# Side-chain replacements in a nanobody against a DUF1858 domain

The target was a DUF1858 domain-containing protein from the Terrabacteria group, possibly one domain of a longer chain. No experiments were involved: all structures and binding outcomes are computational predictions.

Target: MITAQDKIGNILSQHPHLKQKLIERSPKFKNLENPIMLNTVGRFATVADAAKKTGEDLDELLRFLNRNL

Starting nanobody: QVQLVESGGGLVQPGGSLRLSCAASGFTSPILLAAWFRQAPGKEREGVSWLFPVVGYTTYVDSVKDRFTISRHNANNTVYLQMNMLKPEDTAIYYCAAATIVFGDFGEGDLDYWGQGTQVTVSS

Modelled complex:
């Protein structure tokens, strides 16, 4: 199960298909296509951080990620 | 208390150079994105240059590529913008900005900390 405190890099390492799902959901995730940006974002940003910075509702983003596992 | 303090602005002739400095203090988390923005009179503030210090990546808006260089001095936690071949259209207030949580497209809303700005004027 993906939680609010999970790091984006760990999630995408374990579930690589979620990168494209996130990008399709919102253009605010397009920086994940760049491996250099993914390395920066993924090491430090949690799901909670991603929701805050993108304006996504955290609960909806968590449901989205978990149902697309 | 987090502070970003810009310096190095001023008046310069077209074709001249300036080096802006941004001294960062009071941060308790690593700076993961440093950036320079500028605002010309009557215009919206626009991003100019970005530095991701952990990975060493830099990028620039097209209008300043090959003329401006963003860099960082690790020893004193200072970010620089070297501006060469300055043009009248580079005239603006230049703002240093930083973030400790990095996500999004790195526009104004993705930078958490801002300096007061330093004026750069390019005029004959």
């Amino acid at each position: 199960m993906i939680t609010a405190q999970d790091k984006i890099g760990n999630i995408l390492s374990q579930h690589p298909h979620l990168k494209q799902k996130l990008i399709e959901r919102s253009p605010k995730f397009k920086n994940l296509e760049n491996p250099i940006m993914l390395n920066t974002v993924g090491r430090f940003a949690t799901v909670a951080d991603a929701a805050k910075k993108t304006g996504e509702d955290l609960d909806e983003l968590l449901r989205f990620l978990n149902r697309n596992l | 208390q987090v502070q970003l303090v810009e310096s190095g602005g001023g008046l310069v002739q077209p074709g001249g150079s300036l080096r802006l400095s941004c001294a960062a203090s009071g941060f308790t988390s690593p700076i993961l994105l440093a950036a320079w923005f500028r605002q010309a009179p009557g215009k919206e503030r626009e991003g100019v240059s970005w530095l991701f210090p952990v990975v060493g990546y830099t990028t620039y808006v097209d209008s300043v590529k090959d003329r401006f260089t963003i860099s960082r001095h690790n020893a004193n936690n200072t970010v620089y913008l070297q501006m060469n071949m300055l043009k009248p259209e580079d005239t603006a207030i230049y703002y240093c900005a930083a973030a400790t949580i990095v996500f999004g497209d790195f526009g104004e809303g993705d930078l958490d900390y801002w300096g007061q700005g330093t004026q750069v004027t390019v005029s004959s």

Numbering runs sequentially along each chain and follows no antibody scheme.

The starting design sat on a mostly helical surface. In CDR3, F103 packed among target F29, L32, V41, A50, K53 and T54, while I101, D110 and D112 also engaged target K53. Binder L32 (CDR1) and V54 (CDR2) lay against target F44, binder F52 and F106 against M37, and binder Y57 against I36. Each trial modified the best design so far, called the template.

## Trial 1: F103M and D110Y

In CDR3, F103 occupied the largely hydrophobic pocket around target F29 and V41, and D110 made a backbone hydrogen bond with target K53. With both replaced, predicted binding went down. The variant had no reliable pose, leaving either replacement a possible cause.

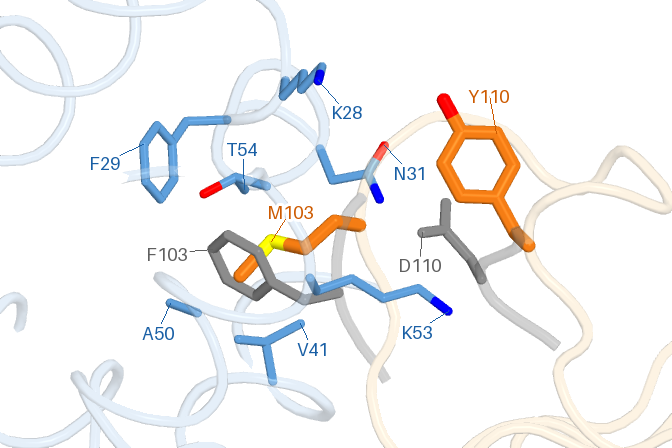
F103M and D110Y near target F29, V41 and K53, with old side chains gray, new ones orange and target residues blue. The close-ups each come from a single predicted structure, whose polar contacts are dashed; the description keeps to bonds found in a majority of the models.

## Trial 2: S29R and V102P

S29 in CDR1 had no consistent contact, and V102 in CDR3 only grazed target V41 and A45. The computed verdict was improved binding, and this became the template.

R29 formed a salt bridge with target D49. P102 packed against target M37 and V41 and made a backbone hydrogen bond with N31. Binder P30, L32 and I101 also gained contacts with target F44, T40 and A45, respectively. Charge pairing and a stiffer loop may both have helped.

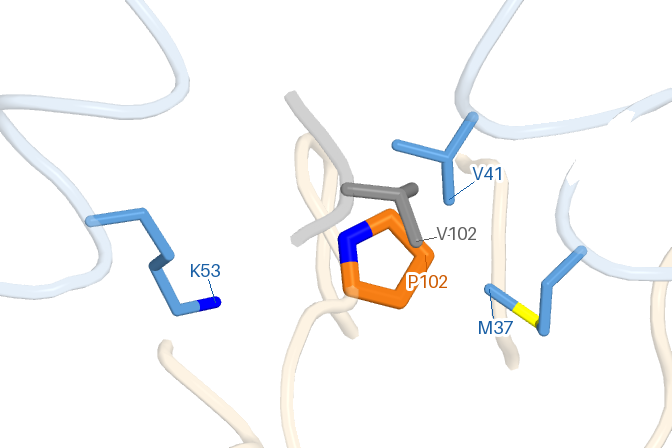
V102P with target M37, V41 and K53.

## Trial 3: R29K and F103Y

Binder R29 paired with target D49, and F103 filled its pocket. With these replacements in place, the binder was predicted to underperform the template, and its placement became uncertain. Lysine keeps the charge but has fewer hydrogen-bonding options, while tyrosine brings a hydroxyl into nonpolar surroundings. Either could have mattered.

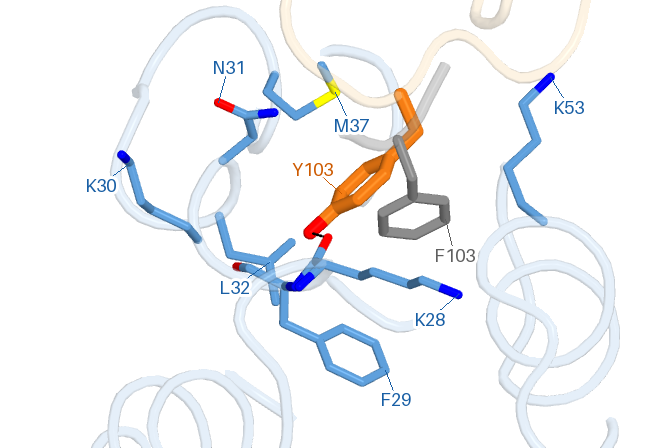
F103Y with target F29, N31, L32 and M37.

## Trial 4: P30K and F103V

P30 in CDR1 rested on target F44, and F103 reached target F29, V41 and A50, among others. The binder carrying both replacements fell short of the template in modelled binding.

K30 still packed on target F44, but V103 touched only K28 and K53. Valine was probably too short for the pocket, though losing the proline may also have contributed.

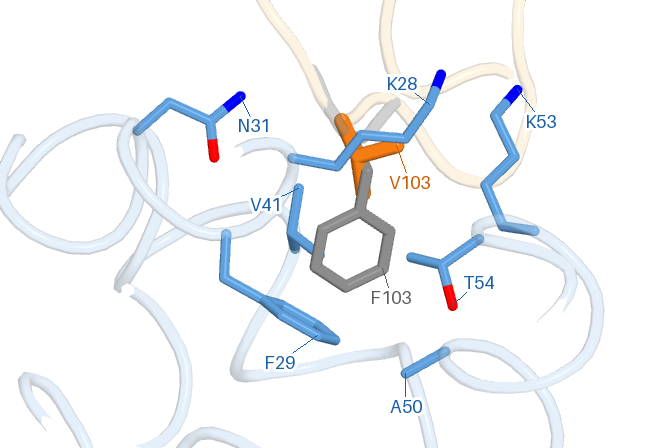
F103V with target K28, F29, V41 and K53.

## Trial 5: L32S and A99Y

Binder L32 packed against target T40 and F44, while A99 in CDR3 scarcely reached target K53. The prediction logged against the template was far worse, with no dependable pose. Serine may have stripped away hydrophobic packing, or tyrosine may have crowded the base of CDR3.

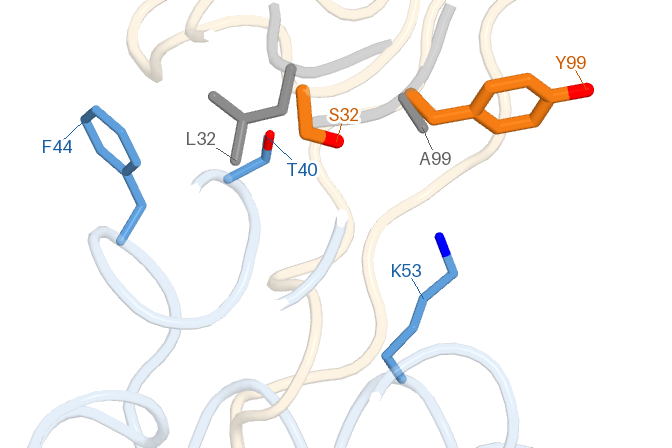
L32S and A99Y, laid onto the earlier design's pose, with target T40, F44 and K53.

## Trial 6: R29W

This single replacement concerned binder R29, the salt-bridge partner of target D49. Predicted binding to the target was impaired.

W29 found no lasting contact, and binder D110 lost its backbone hydrogen bond with target K53. A neutral ring apparently could not substitute for arginine beside a carboxylate.

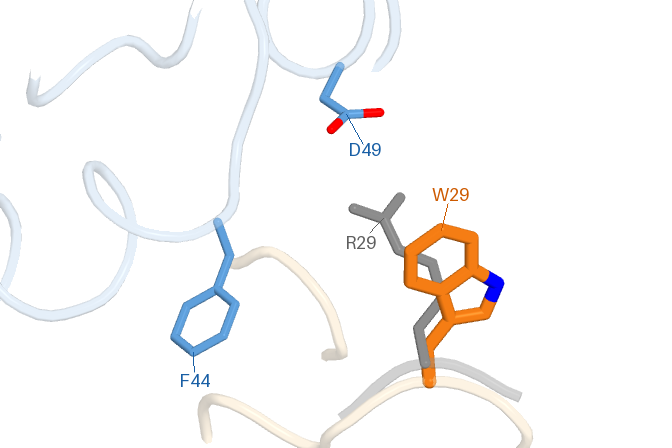
R29W with target F44 and D49.

## Trial 7: L32Y and Y57R

Binder L32 lay against target T40 and F44, and Y57 in CDR2 against target I36. Computed binding went down sharply, and no credible pose emerged. Tyrosine may have been too bulky at position 32, or arginine a poor partner for isoleucine.

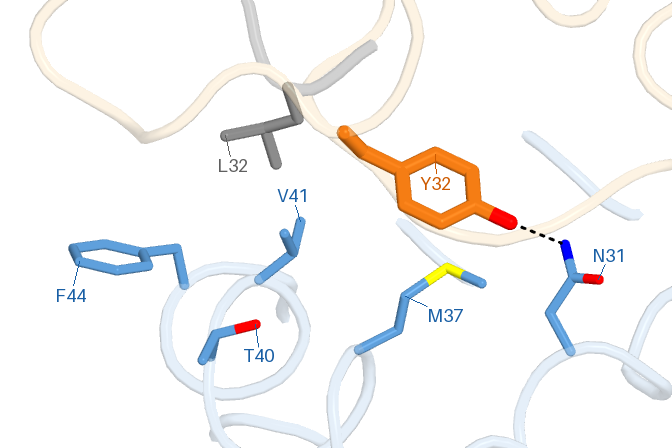
L32Y with target M37, T40, V41 and F44.

## Trial 8: D110E and D112Y

In the template, D110 had a salt bridge with target K28 and a backbone hydrogen bond with K53. D112, also in CDR3, had a salt bridge with K53. The predicted verdict was reduced binding.

E110 only brushed target K53, while Y112 packed against it and formed a hydrogen bond. Binder F52 gained target T40, but F103 lost T54. Giving up both salt bridges plausibly outweighed the new contacts, though the replacements were not separated.

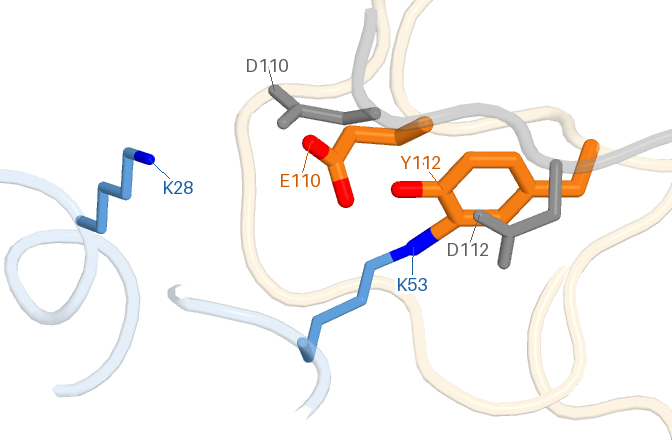
D110E and D112Y with target K28 and K53.

## Trial 9: F52E and F103T

F52 in CDR2 packed on target M37, and F103 sat in its pocket. With both replacements in place, the binder was predicted to trail the template badly and could not be placed with confidence. Each put a smaller, polar group against hydrophobic surface, a likely cost at either site.

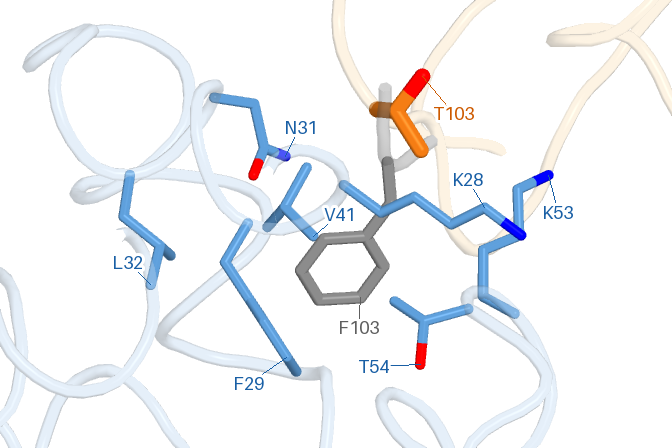
F103T with target F29, L32, V41 and T54.

## Trial 10: P102E and F103W

Binder P102 touched target N31, M37 and V41, next to the pocket holding F103. This variant bound far less well than the template in the prediction, and its pose was unresolved. Glutamate may have loosened the loop and buried a charge, while tryptophan may have overfilled the pocket.

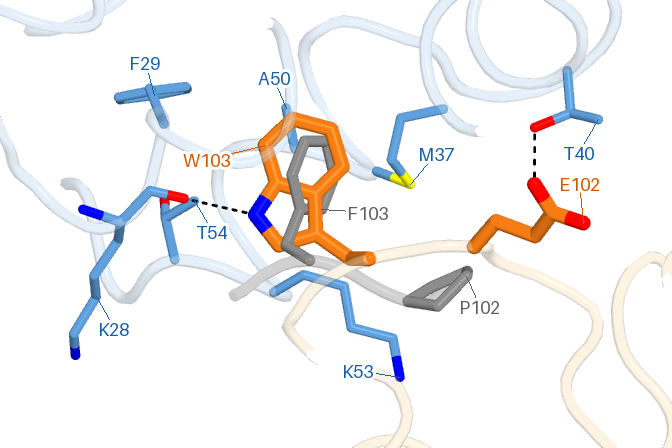
P102E and F103W with target F29, M37, A50 and K53.

## Trial 11: R29M

Binder R29 was again replaced alone, at its salt bridge with target D49. The computed result against the template was logged as worse, without a trustworthy pose. Methionine is long and flexible but uncharged, so together with R29W this suggested that arginine's charged tip mattered more than its bulk.

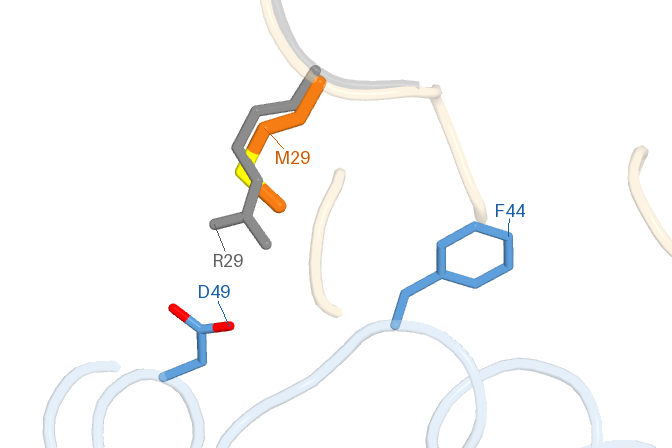
R29M with target F44 and D49.

## Trial 12: L32Y and I101F

Binder L32 contacted target T40 and F44. I101 in CDR3 packed on target A45, D49 and K53, with a backbone hydrogen bond to K53. Modelled binding was severely impaired, and no firm placement was found. Both far poorer variants containing L32Y hinted at limited room there, but it was never tested alone.

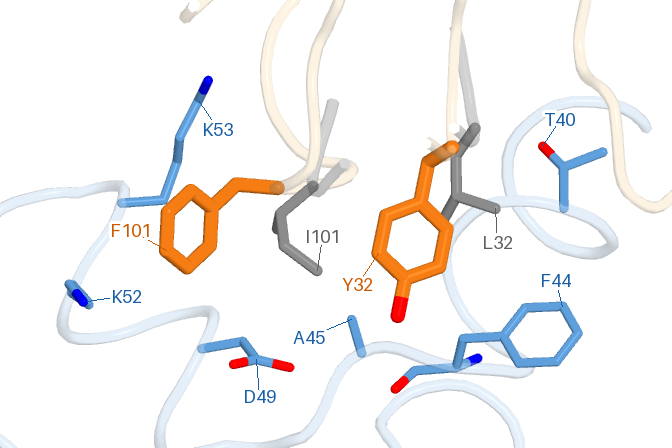
L32Y and I101F with target T40, F44, D49 and K53.

## Trial 13: G104K and D112A

G104 in CDR3 made backbone hydrogen bonds with target K28 and N31, and D112 paired with target K53. Predicted binding dropped steeply, leaving no convincing pose. Lysine may have distorted a turn that needed glycine, or been repelled by the target's lysines, while alanine could not keep the salt bridge.

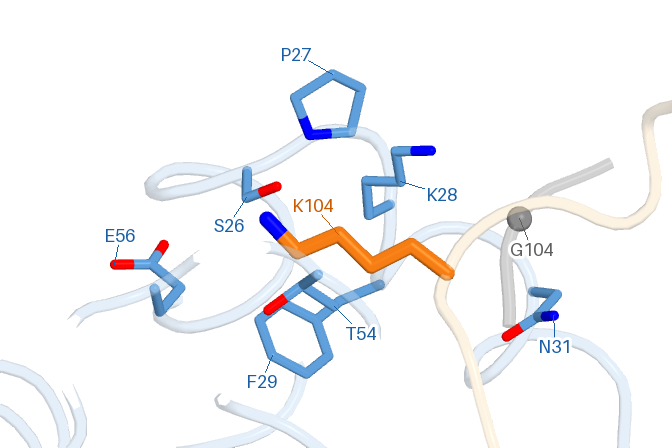
G104K, laid onto the earlier design's pose, with target K28, F29 and N31.

## Trial 14: F52L and F106G

Binder F52 packed on target M37, and F106 in CDR3 on N31 and M37. The modelled verdict was improved binding, and both replacements entered the template.

L52 kept the contact with target M37, whereas G106 made no stable contact. Binder R29 gained a hydrogen bond to the backbone of target F44, and F103 gained target K28 and L32 while losing T54. Removing bulk perhaps let the loops settle, but neither replacement could be credited alone.

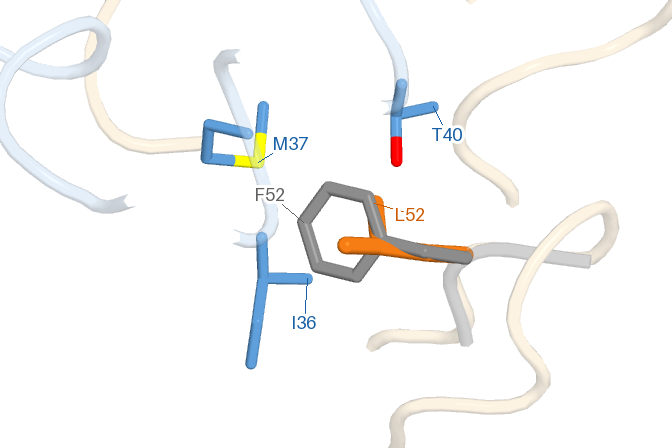
F52L with target I36, M37 and T40.

## Trial 15: D110Y

Binder D110 held a salt bridge with target K28 and a backbone hydrogen bond with K53. With D110Y in place, the binder was predicted to outbind the template, and it was carried forward.

Y110 gave up the salt bridge, kept the hydrogen bond and packed on target N31. Binder F103 gained target N31, T54 and a backbone hydrogen bond with K53, while losing packing on K28, A45 and K53. The new packing apparently more than compensated for the charge pair. This cast suspicion on F103M in trial 1, although that template differed.

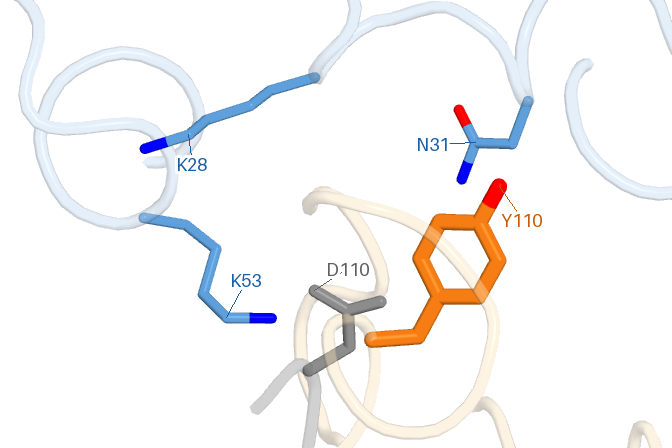
D110Y with target K28, N31 and K53.

## Trial 16: G107D

G107 in CDR3 had no persistent target contact. The binder carrying G107D roughly matched the template in predicted binding. D107 also stayed clear of the target, which probably explained the tolerance, and the replacement was not kept.

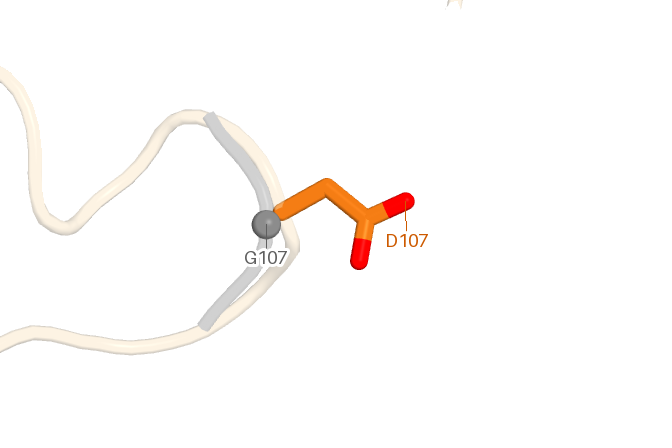
G107D, with no target residue close enough to be drawn.

## The best design and what the target wants

The best design came from trial 15 and carried S29R, F52L, V102P, F106G and D110Y. Its predicted binding was far better than the starting design's, with a confidently modelled interface.

Final nanobody: QVQLVESGGGLVQPGGSLRLSCAASGFTRPILLAAWFRQAPGKEREGVSWLLPVVGYTTYVDSVKDRFTISRHNANNTVYLQMNMLKPEDTAIYYCAAATIPFGDGGEGYLDYWGQGTQVTVSS

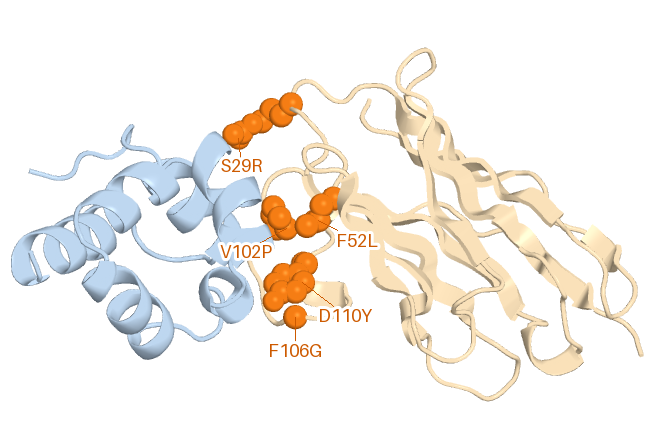
The whole final complex, with the target pale blue, the binder pale orange and side chains that differ from the start as orange spheres.

The predictions favored a CDR3 centered on F103, in the pocket lined by target F29, L32, V41, A50 and T54. Every variant replacing it fared worse, though each carried a second change. Around it, they favored compact nonpolar residues at I101 and P102, and G104 for backbone pairing with target K28.

Charge was favored at two sites: binder R29 against target D49, and binder D112 against target K53, the latter supported only by paired replacements. At binder position 110, tyrosine packing on target N31 was preferred over a salt bridge with K28.

The remaining surface suited hydrophobic side chains: binder P30, L32 and V54 on target F44, L52 on M37, and Y57 on I36. Binder position 106 needed no ring when paired with L52, and position 107 tolerated aspartate.

The predictions argued most directly against replacing binder R29 with a neutral side chain. More tentatively, they disfavored resizing F103 or binder L32, adding charge at binder positions 52, 57, 102 or 104, and removing the acid at 112.